# Editing a minibinder against a cyanobacterial coiled-coil protein

A phenylalanine sits at the heart of this site, on a coiled coil domain-containing protein from Cyanophyceae. Other aromatic and aliphatic side chains line the helices around it, with charged residues alongside. The starting binder is a three-helix miniprotein of 63 residues.

Target sequence: MTTQTPTNLSKQAYQERVKAELDKLNAQIDELKAKAQQAKADTEIQYQNQIEELTTKRDAAFKKLEELQEAGEDAWKDIQTGFELAWKDLQTSFENAINKFQ

Starting binder: MSFEEAAHEKFRELYRLARANGLSDELIDDILREMMEEFPPEFSEPLERAFEEERAAAAASSQ

Backbone model:
Amino acid sequence: MTTQTPTNLSKQAYQERVKAELDKLNAQIDELKAKAQQAKADTEIQYQNQIEELTTKRDAAFKKLEELQEAGEDAWKDIQTGFELAWKDLQTSFENAINKFQ
Amino acid sequence: MSFEEAAHEKFRELYRLARANGLSDELIDDILREMMEEFPPEFSEPLERAFEEERAAAAASSQ
Repeated sequence: MTTQTPTNLSKQAYQERVKAELDKLNAQIDELKAKAQQAKADTEIQYQNQIEELTTKRDAAFKKLEELQEAGEDAWKDIQTGFELAWKDLQTSFENAINKFQ
Repeated sequence: MSFEEAAHEKFRELYRLARANGLSDELIDDILREMMEEFPPEFSEPLERAFEEERAAAAASSQ
């Protein structure tokens, strides 16, 4: 079992994972920029393409973090409660499906 | 109602709830993928089908 129902399906837990992704992407971009600075022309183009791809992913992660920061605590609590209820209902539907076919 | 049909309804409800609270579909996509990982792997296919269909439906209705 690789995943469990976490007590922290919270804004905070999700923010920590998005922040870690952002930090990793920024570090990779910085490394590629340093390599591109010392590269010959054809290799430099290759690094620039990789930088562009990672920058797109980094910008998407940054937008997710901004949205999490801009959401109010009350709005996020509503979202978390809705997800927990849907998850519980889906678990009940899953259990009913298994029992019906036994 | 089948499990897959229940998943369709719940994913649709969650997109509506998130939009009512001003959250983007992209953020909800990530959260839903995380929650689907909590189910046993034999249910991954029906969950993924329901998720992809409701994600596409939500995207179409936002235009």

All structures and binding outcomes here are computed predictions, untested by experiment. Each variant is made from the template, meaning the best design so far, and is compared with it. Edits always refer to the binder.

## F3S

F3S counts as a predicted loss for binding. In the binder's first helix, F3 rests against target L90, S93 and F94. Serine cannot cover that largely hydrophobic patch, which may be why the variant has no reliable pose. The starting design remains the template.

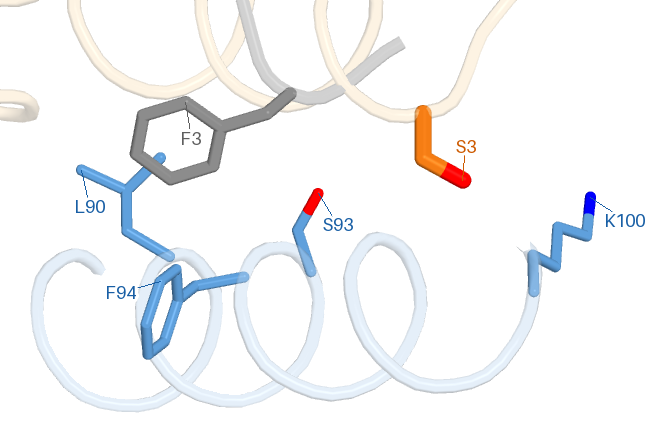
F3S is laid onto the template's pose near target L90, S93 and F94, with the old side chain gray, the new one orange and target residues blue. These views use one predicted model apiece and draw its polar contacts as dashes; a bond that most other predictions lack is treated as absent in the text.

## N21W

With N21W, predicted binding deteriorates versus the template. Binder N21, at the end of the first helix, touches target A75. An indole may be too bulky or too nonpolar there, though the variant's placement is too uncertain to tell. The edit is dropped.

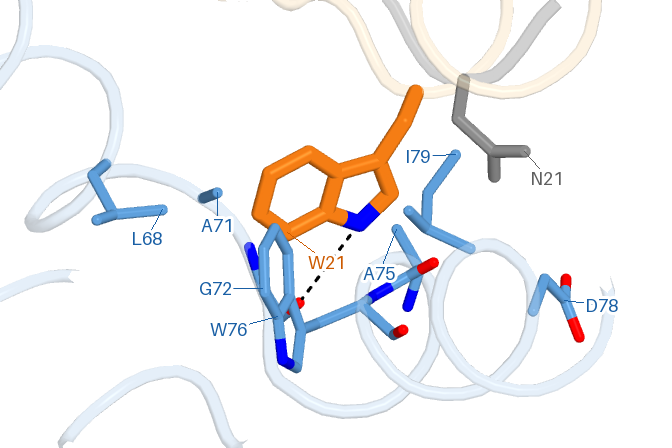
N21W is shown with target A75, W76, D78 and I79.

## S24K and F39V

At a glance, S24K with F39V seems to hurt modelled binding. Both positions lie in binder loops: S24 hydrogen-bonds to target E67, and F39 lies across target W87, L90, Q91 and F94. Lysine could lose serine's short hydrogen bond despite its suitable charge, and valine has less reach than phenylalanine. No dependable structure emerges, neither edit can be blamed alone, and both are discarded.

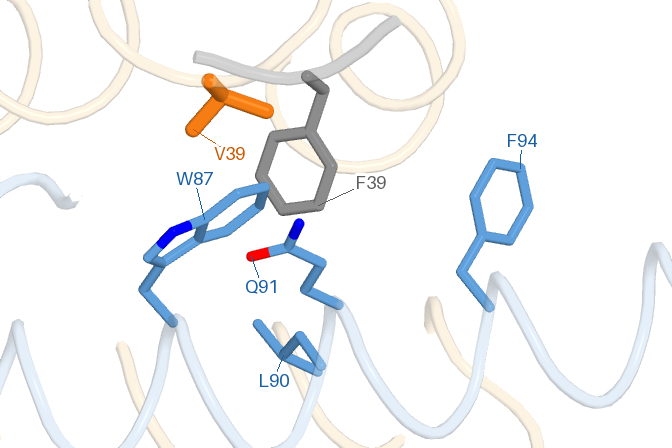
F39V is shown with target W87, L90, Q91 and F94.

## E38W

The model says E38W weakens the interface. Binder E38, in the loop after the second helix, leans on target W87. Two tryptophans could stack in principle, but no clear binding mode is found, and the contacts do not explain why. The template keeps E38.

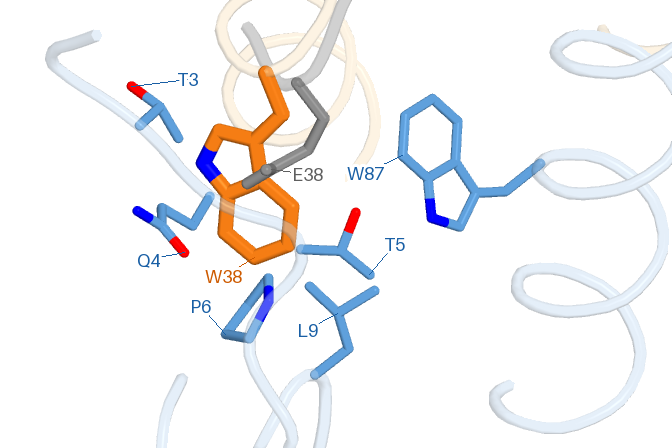
E38W is laid onto the template's pose near target P6, L9 and W87.

## D30E

Carrying D30E, the binder is predicted to hold the target more weakly than the template does. From the second helix, binder D30 hydrogen-bonds to target Y14 and forms a salt bridge with target K64. Glutamate keeps the charge but adds a methylene, which plausibly misplaces the carboxylate. Its own contacts are uncertain, and D30 stays.

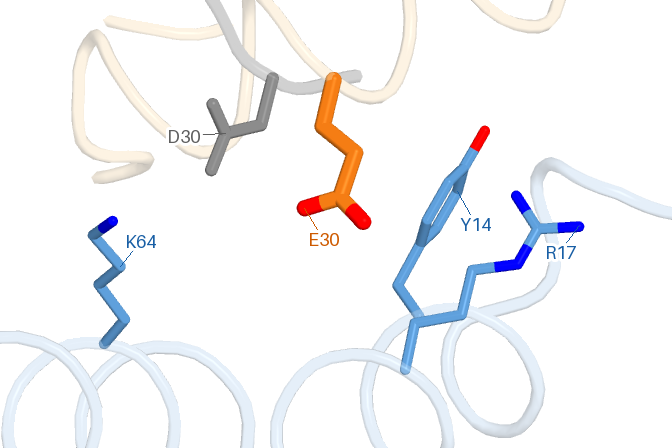
D30E is shown with target Y14, R17 and K64.

## I31K

The edit modelled here is I31K, and it appears to impair binding. Binder I31, in the second helix, nestles among target Y14, W76 and F83. Burying a charge among these rings is probably costly, and the variant does not dock convincingly. The template is unchanged.

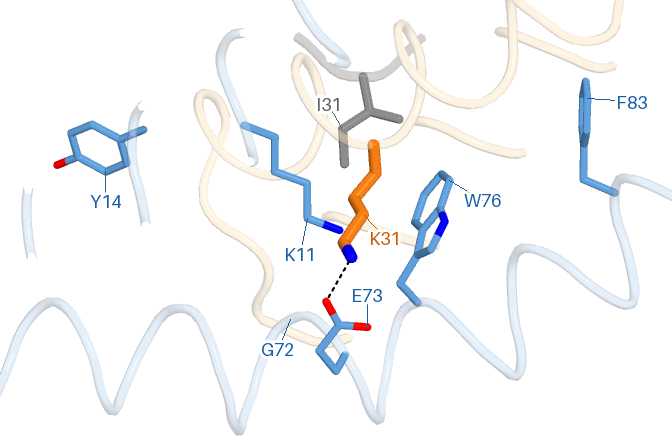
I31K is shown with target Y14, W76 and F83.

## A6T and M35V

A6T with M35V rates as a setback for predicted binding. Binder A6, in the first helix, only grazes target L90 and S93, while M35, in the second, presses on target F83 and W87. Both replacements are β-branched and less suited to helices, and valine lacks methionine's reach. Either could contribute to the poorly defined complex, and neither is kept.

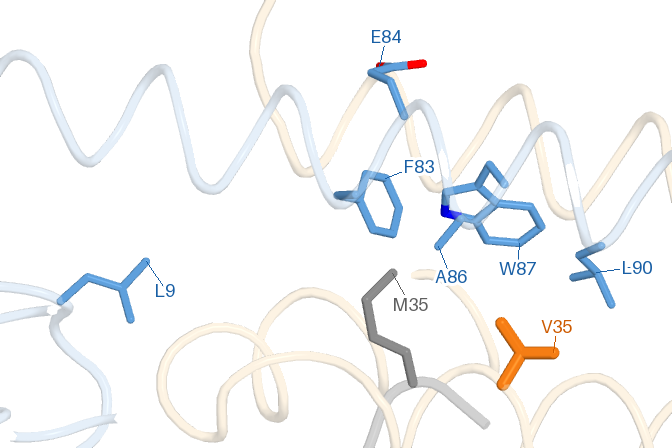
M35V is shown with target F83, W87 and L90.

## K10L and L14A

With K10L and L14A, computed binding falls below the template's. Along the binder's first helix, K10 meets target A86 and L90 and makes a salt bridge with target D89, while L14 covers target G82, F83 and A86. The edits remove a charge and some hydrophobic bulk, and either loss could matter. The variant has no trustworthy pose and is set aside.

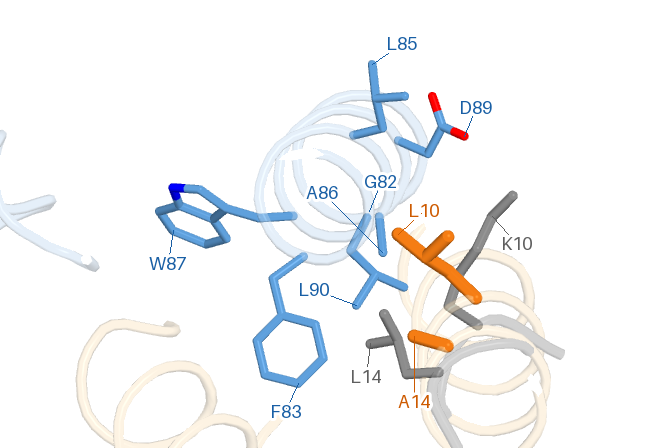
K10L and L14A are laid onto the template's pose near target G82, F83, A86, D89 and L90.

## F43M

On a first look, F43M seems to help predicted binding. This position in the binder's third helix touches target F94 both before and after, and binder E38 gains a contact with target T7. Flexible methionine may fit the ring more easily, although the contacts say little about the gain. F43M enters the template.

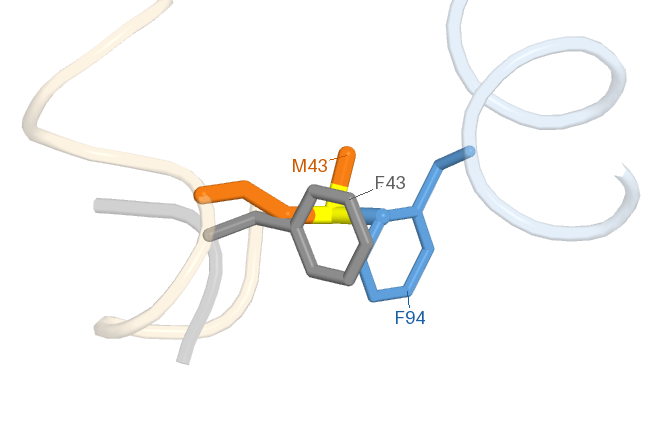
F43M is shown with target F94.

## L27V

According to the model, L27V greatly weakens the interface. Binder L27, early in the second helix, fits among target Y14, K64, E67 and L68. Valine is shorter and a poorer helix former, so it probably underfills this pocket. The variant cannot be placed with confidence, and L27 stays.

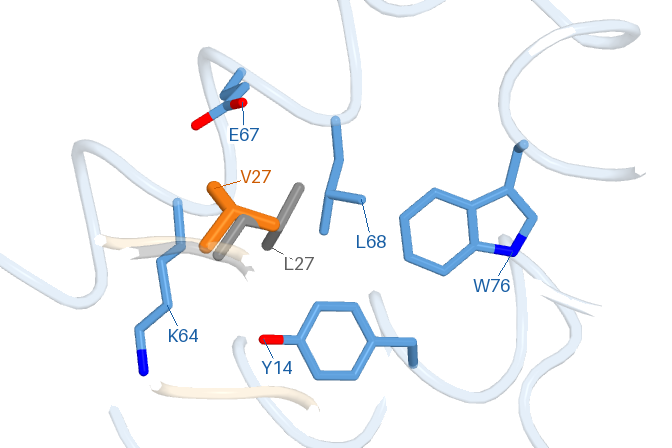
L27V is laid onto the template's pose near target Y14, K64, E67 and L68.

## F39M

Carrying F39M, the binder forms a stronger predicted interaction than the template. Binder F39 contacts target W87, L90 and Q91 from its loop, whereas M39 keeps W87 and reaches target P6. Binder M43 takes up target L90 and Q91, and binder L47 meets target W87. Elsewhere, binder N21, L27 and D30 lose packing against target I79, L68 and Y14, respectively.

A long, flexible side chain may let the third helix settle closer, outweighing those losses. F39M joins F43M in the template.

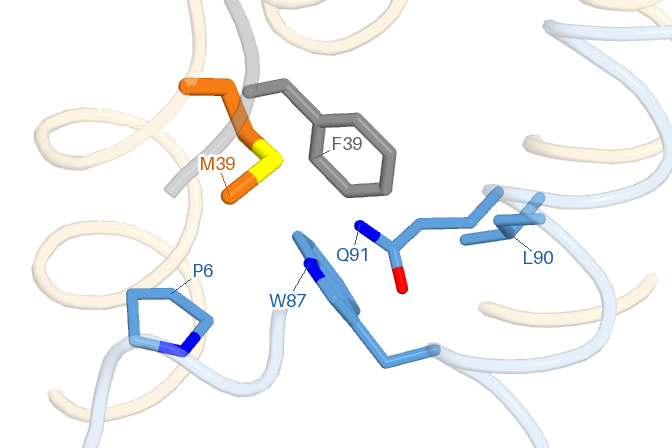
F39M is shown with target P6, W87, L90 and Q91.

## F3S on the F39M, F43M template

F3S, modelled on this template, appears to impair binding severely. Binder F3 still covers target L90, S93 and F94, and with serine the complex is again ill defined. The new methionines apparently cannot make up for the missing ring, and the variant is rejected.

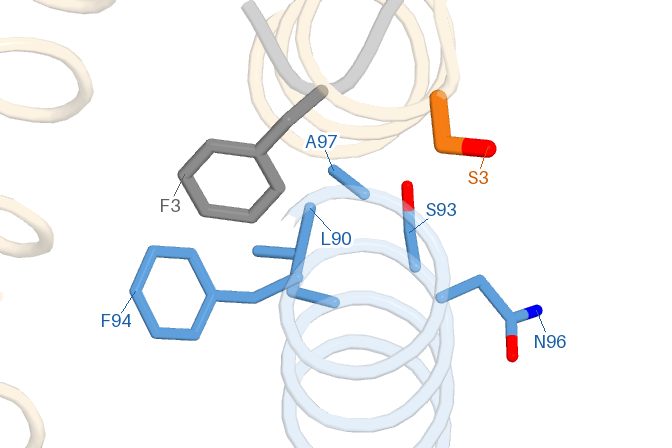
F3S is laid onto the template's pose near target L90, S93, F94 and A97.

## E42W

E42W counts as a large predicted loss for binding. Binder E42, near the start of the third helix, lies against target F94. Tryptophan might seem a natural partner for that ring, yet no reliable pose results, and the contacts offer no clear cause. The template stays as it is.

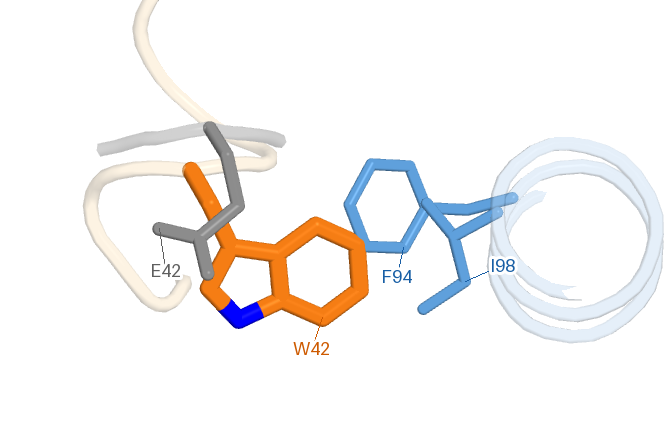
E42W is laid onto the template's pose near target F94 and I98.

## F3S and E34W

With F3S and E34W together, predicted binding improves over the template. In the second helix, binder E34 gives up its salt bridge with target R17, and W34 spreads across target L9, A13, Y14, R17 and W76. Binder S3 exchanges the phenylalanine's packing for a hydrogen bond to target S93.

The pose also shifts. Binder E4 gains a backbone hydrogen bond to target S93, and binder A7 meets target D89 and L90. Binder K10, L14 and L17 lose touch with target L90, A86 and I79, respectively.

Since F3S alone fares badly on the same template, a reasonable inference is that W34 supplies an anchor that makes F3 dispensable. E34W is not tested alone, so serine's share is unknown. Both edits are carried forward.

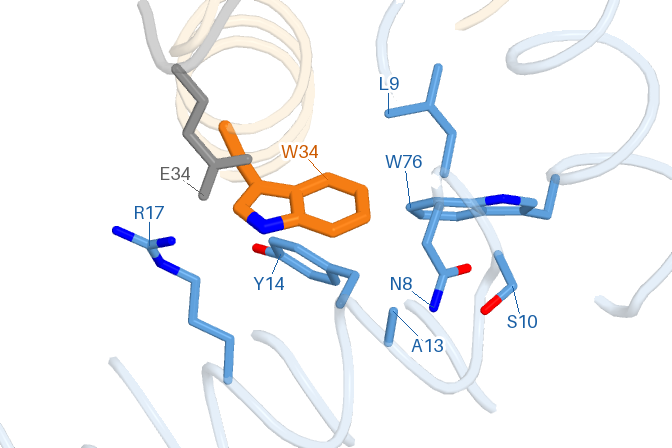
E34W is shown with target L9, A13, Y14, R17 and W76.

## I31L

At first pass, I31L seems to hurt modelled binding badly. Leucine touches target Y14 and W76 just as isoleucine does, but binder M35, a turn further along the second helix, loses target W76 and I79. Moving the branch point may disturb the neighbouring packing, although that only partly explains so large a drop. The template keeps I31.

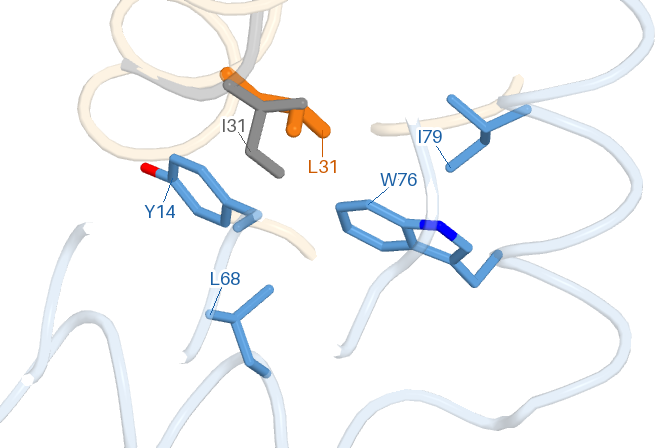
I31L is shown with target Y14, L68, W76 and I79.

## N21H and E42W

The model says N21H with E42W strengthens the interface. Where binder N21 touches target A75, H21 also reaches target D74 and D78, and hydrogen-bonds to D78. Binder E42 only brushes target F94 in this template, while W42 packs against it. Binder M39 gains target F83, and binder S3 and E4 lose their hydrogen bonds to target S93.

Histidine, smaller and more polar than tryptophan, plausibly suits this acidic edge. W42 may be accommodated because of the earlier pose shift or because of H21, but the two edits' contributions cannot be separated. Both are kept.

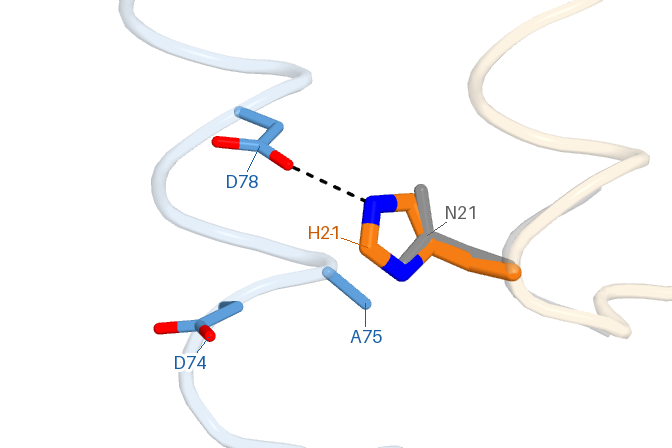
N21H is shown with target D74, A75 and D78.

## The design with F3S, N21H, E34W, F39M, E42W and F43M

This last variant is the best overall. Its interface is modelled with confidence, and its predicted binding is far better than that of the starting design.

Final binder: MSSEEAAHEKFRELYRLARAHGLSDELIDDILRWMMEEMPPWMSEPLERAFEEERAAAAASSQ

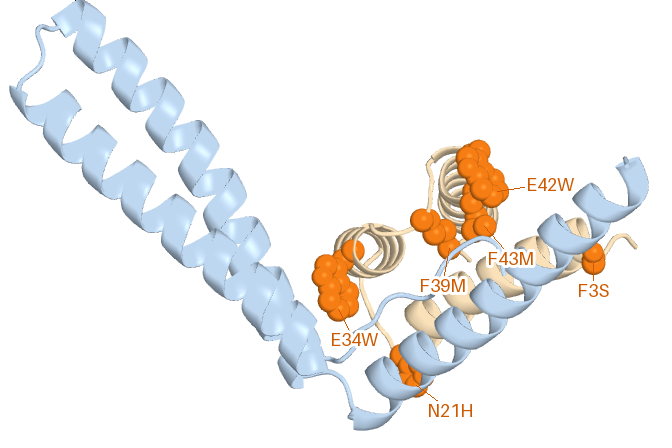
The final complex is shown with the target pale blue, the binder pale orange and side chains that differ from the start as orange spheres.

## What this target wants from a binder

The predictions favor a closely fitted hydrophobic face on the binder's second helix. Leucine at 27 fills the pocket by target Y14 and L68, and isoleucine at 31 meets target Y14 and W76. Tryptophan at 34 spans target L9 to R17, and methionine at 35 reaches target I79 and F83. From the first helix, binder F11 and L14 also cover target F83.

Around target W87, L90 and F94, the predictions prefer methionine to phenylalanine at binder positions 39 and 43. At the rim, the favored design pairs binder K10 with target D89, H21 with target D78, S24 with target E67, and D30 with target Y14 and K64.

Edits to avoid, on these predictions, include a charge at binder position 31, tryptophan at 21 or 38, and the seemingly mild L27V, D30E and I31L. Other choices depend on context: serine at 3 is favored only alongside W34, and tryptophan at 42 only with H21 in the shifted pose.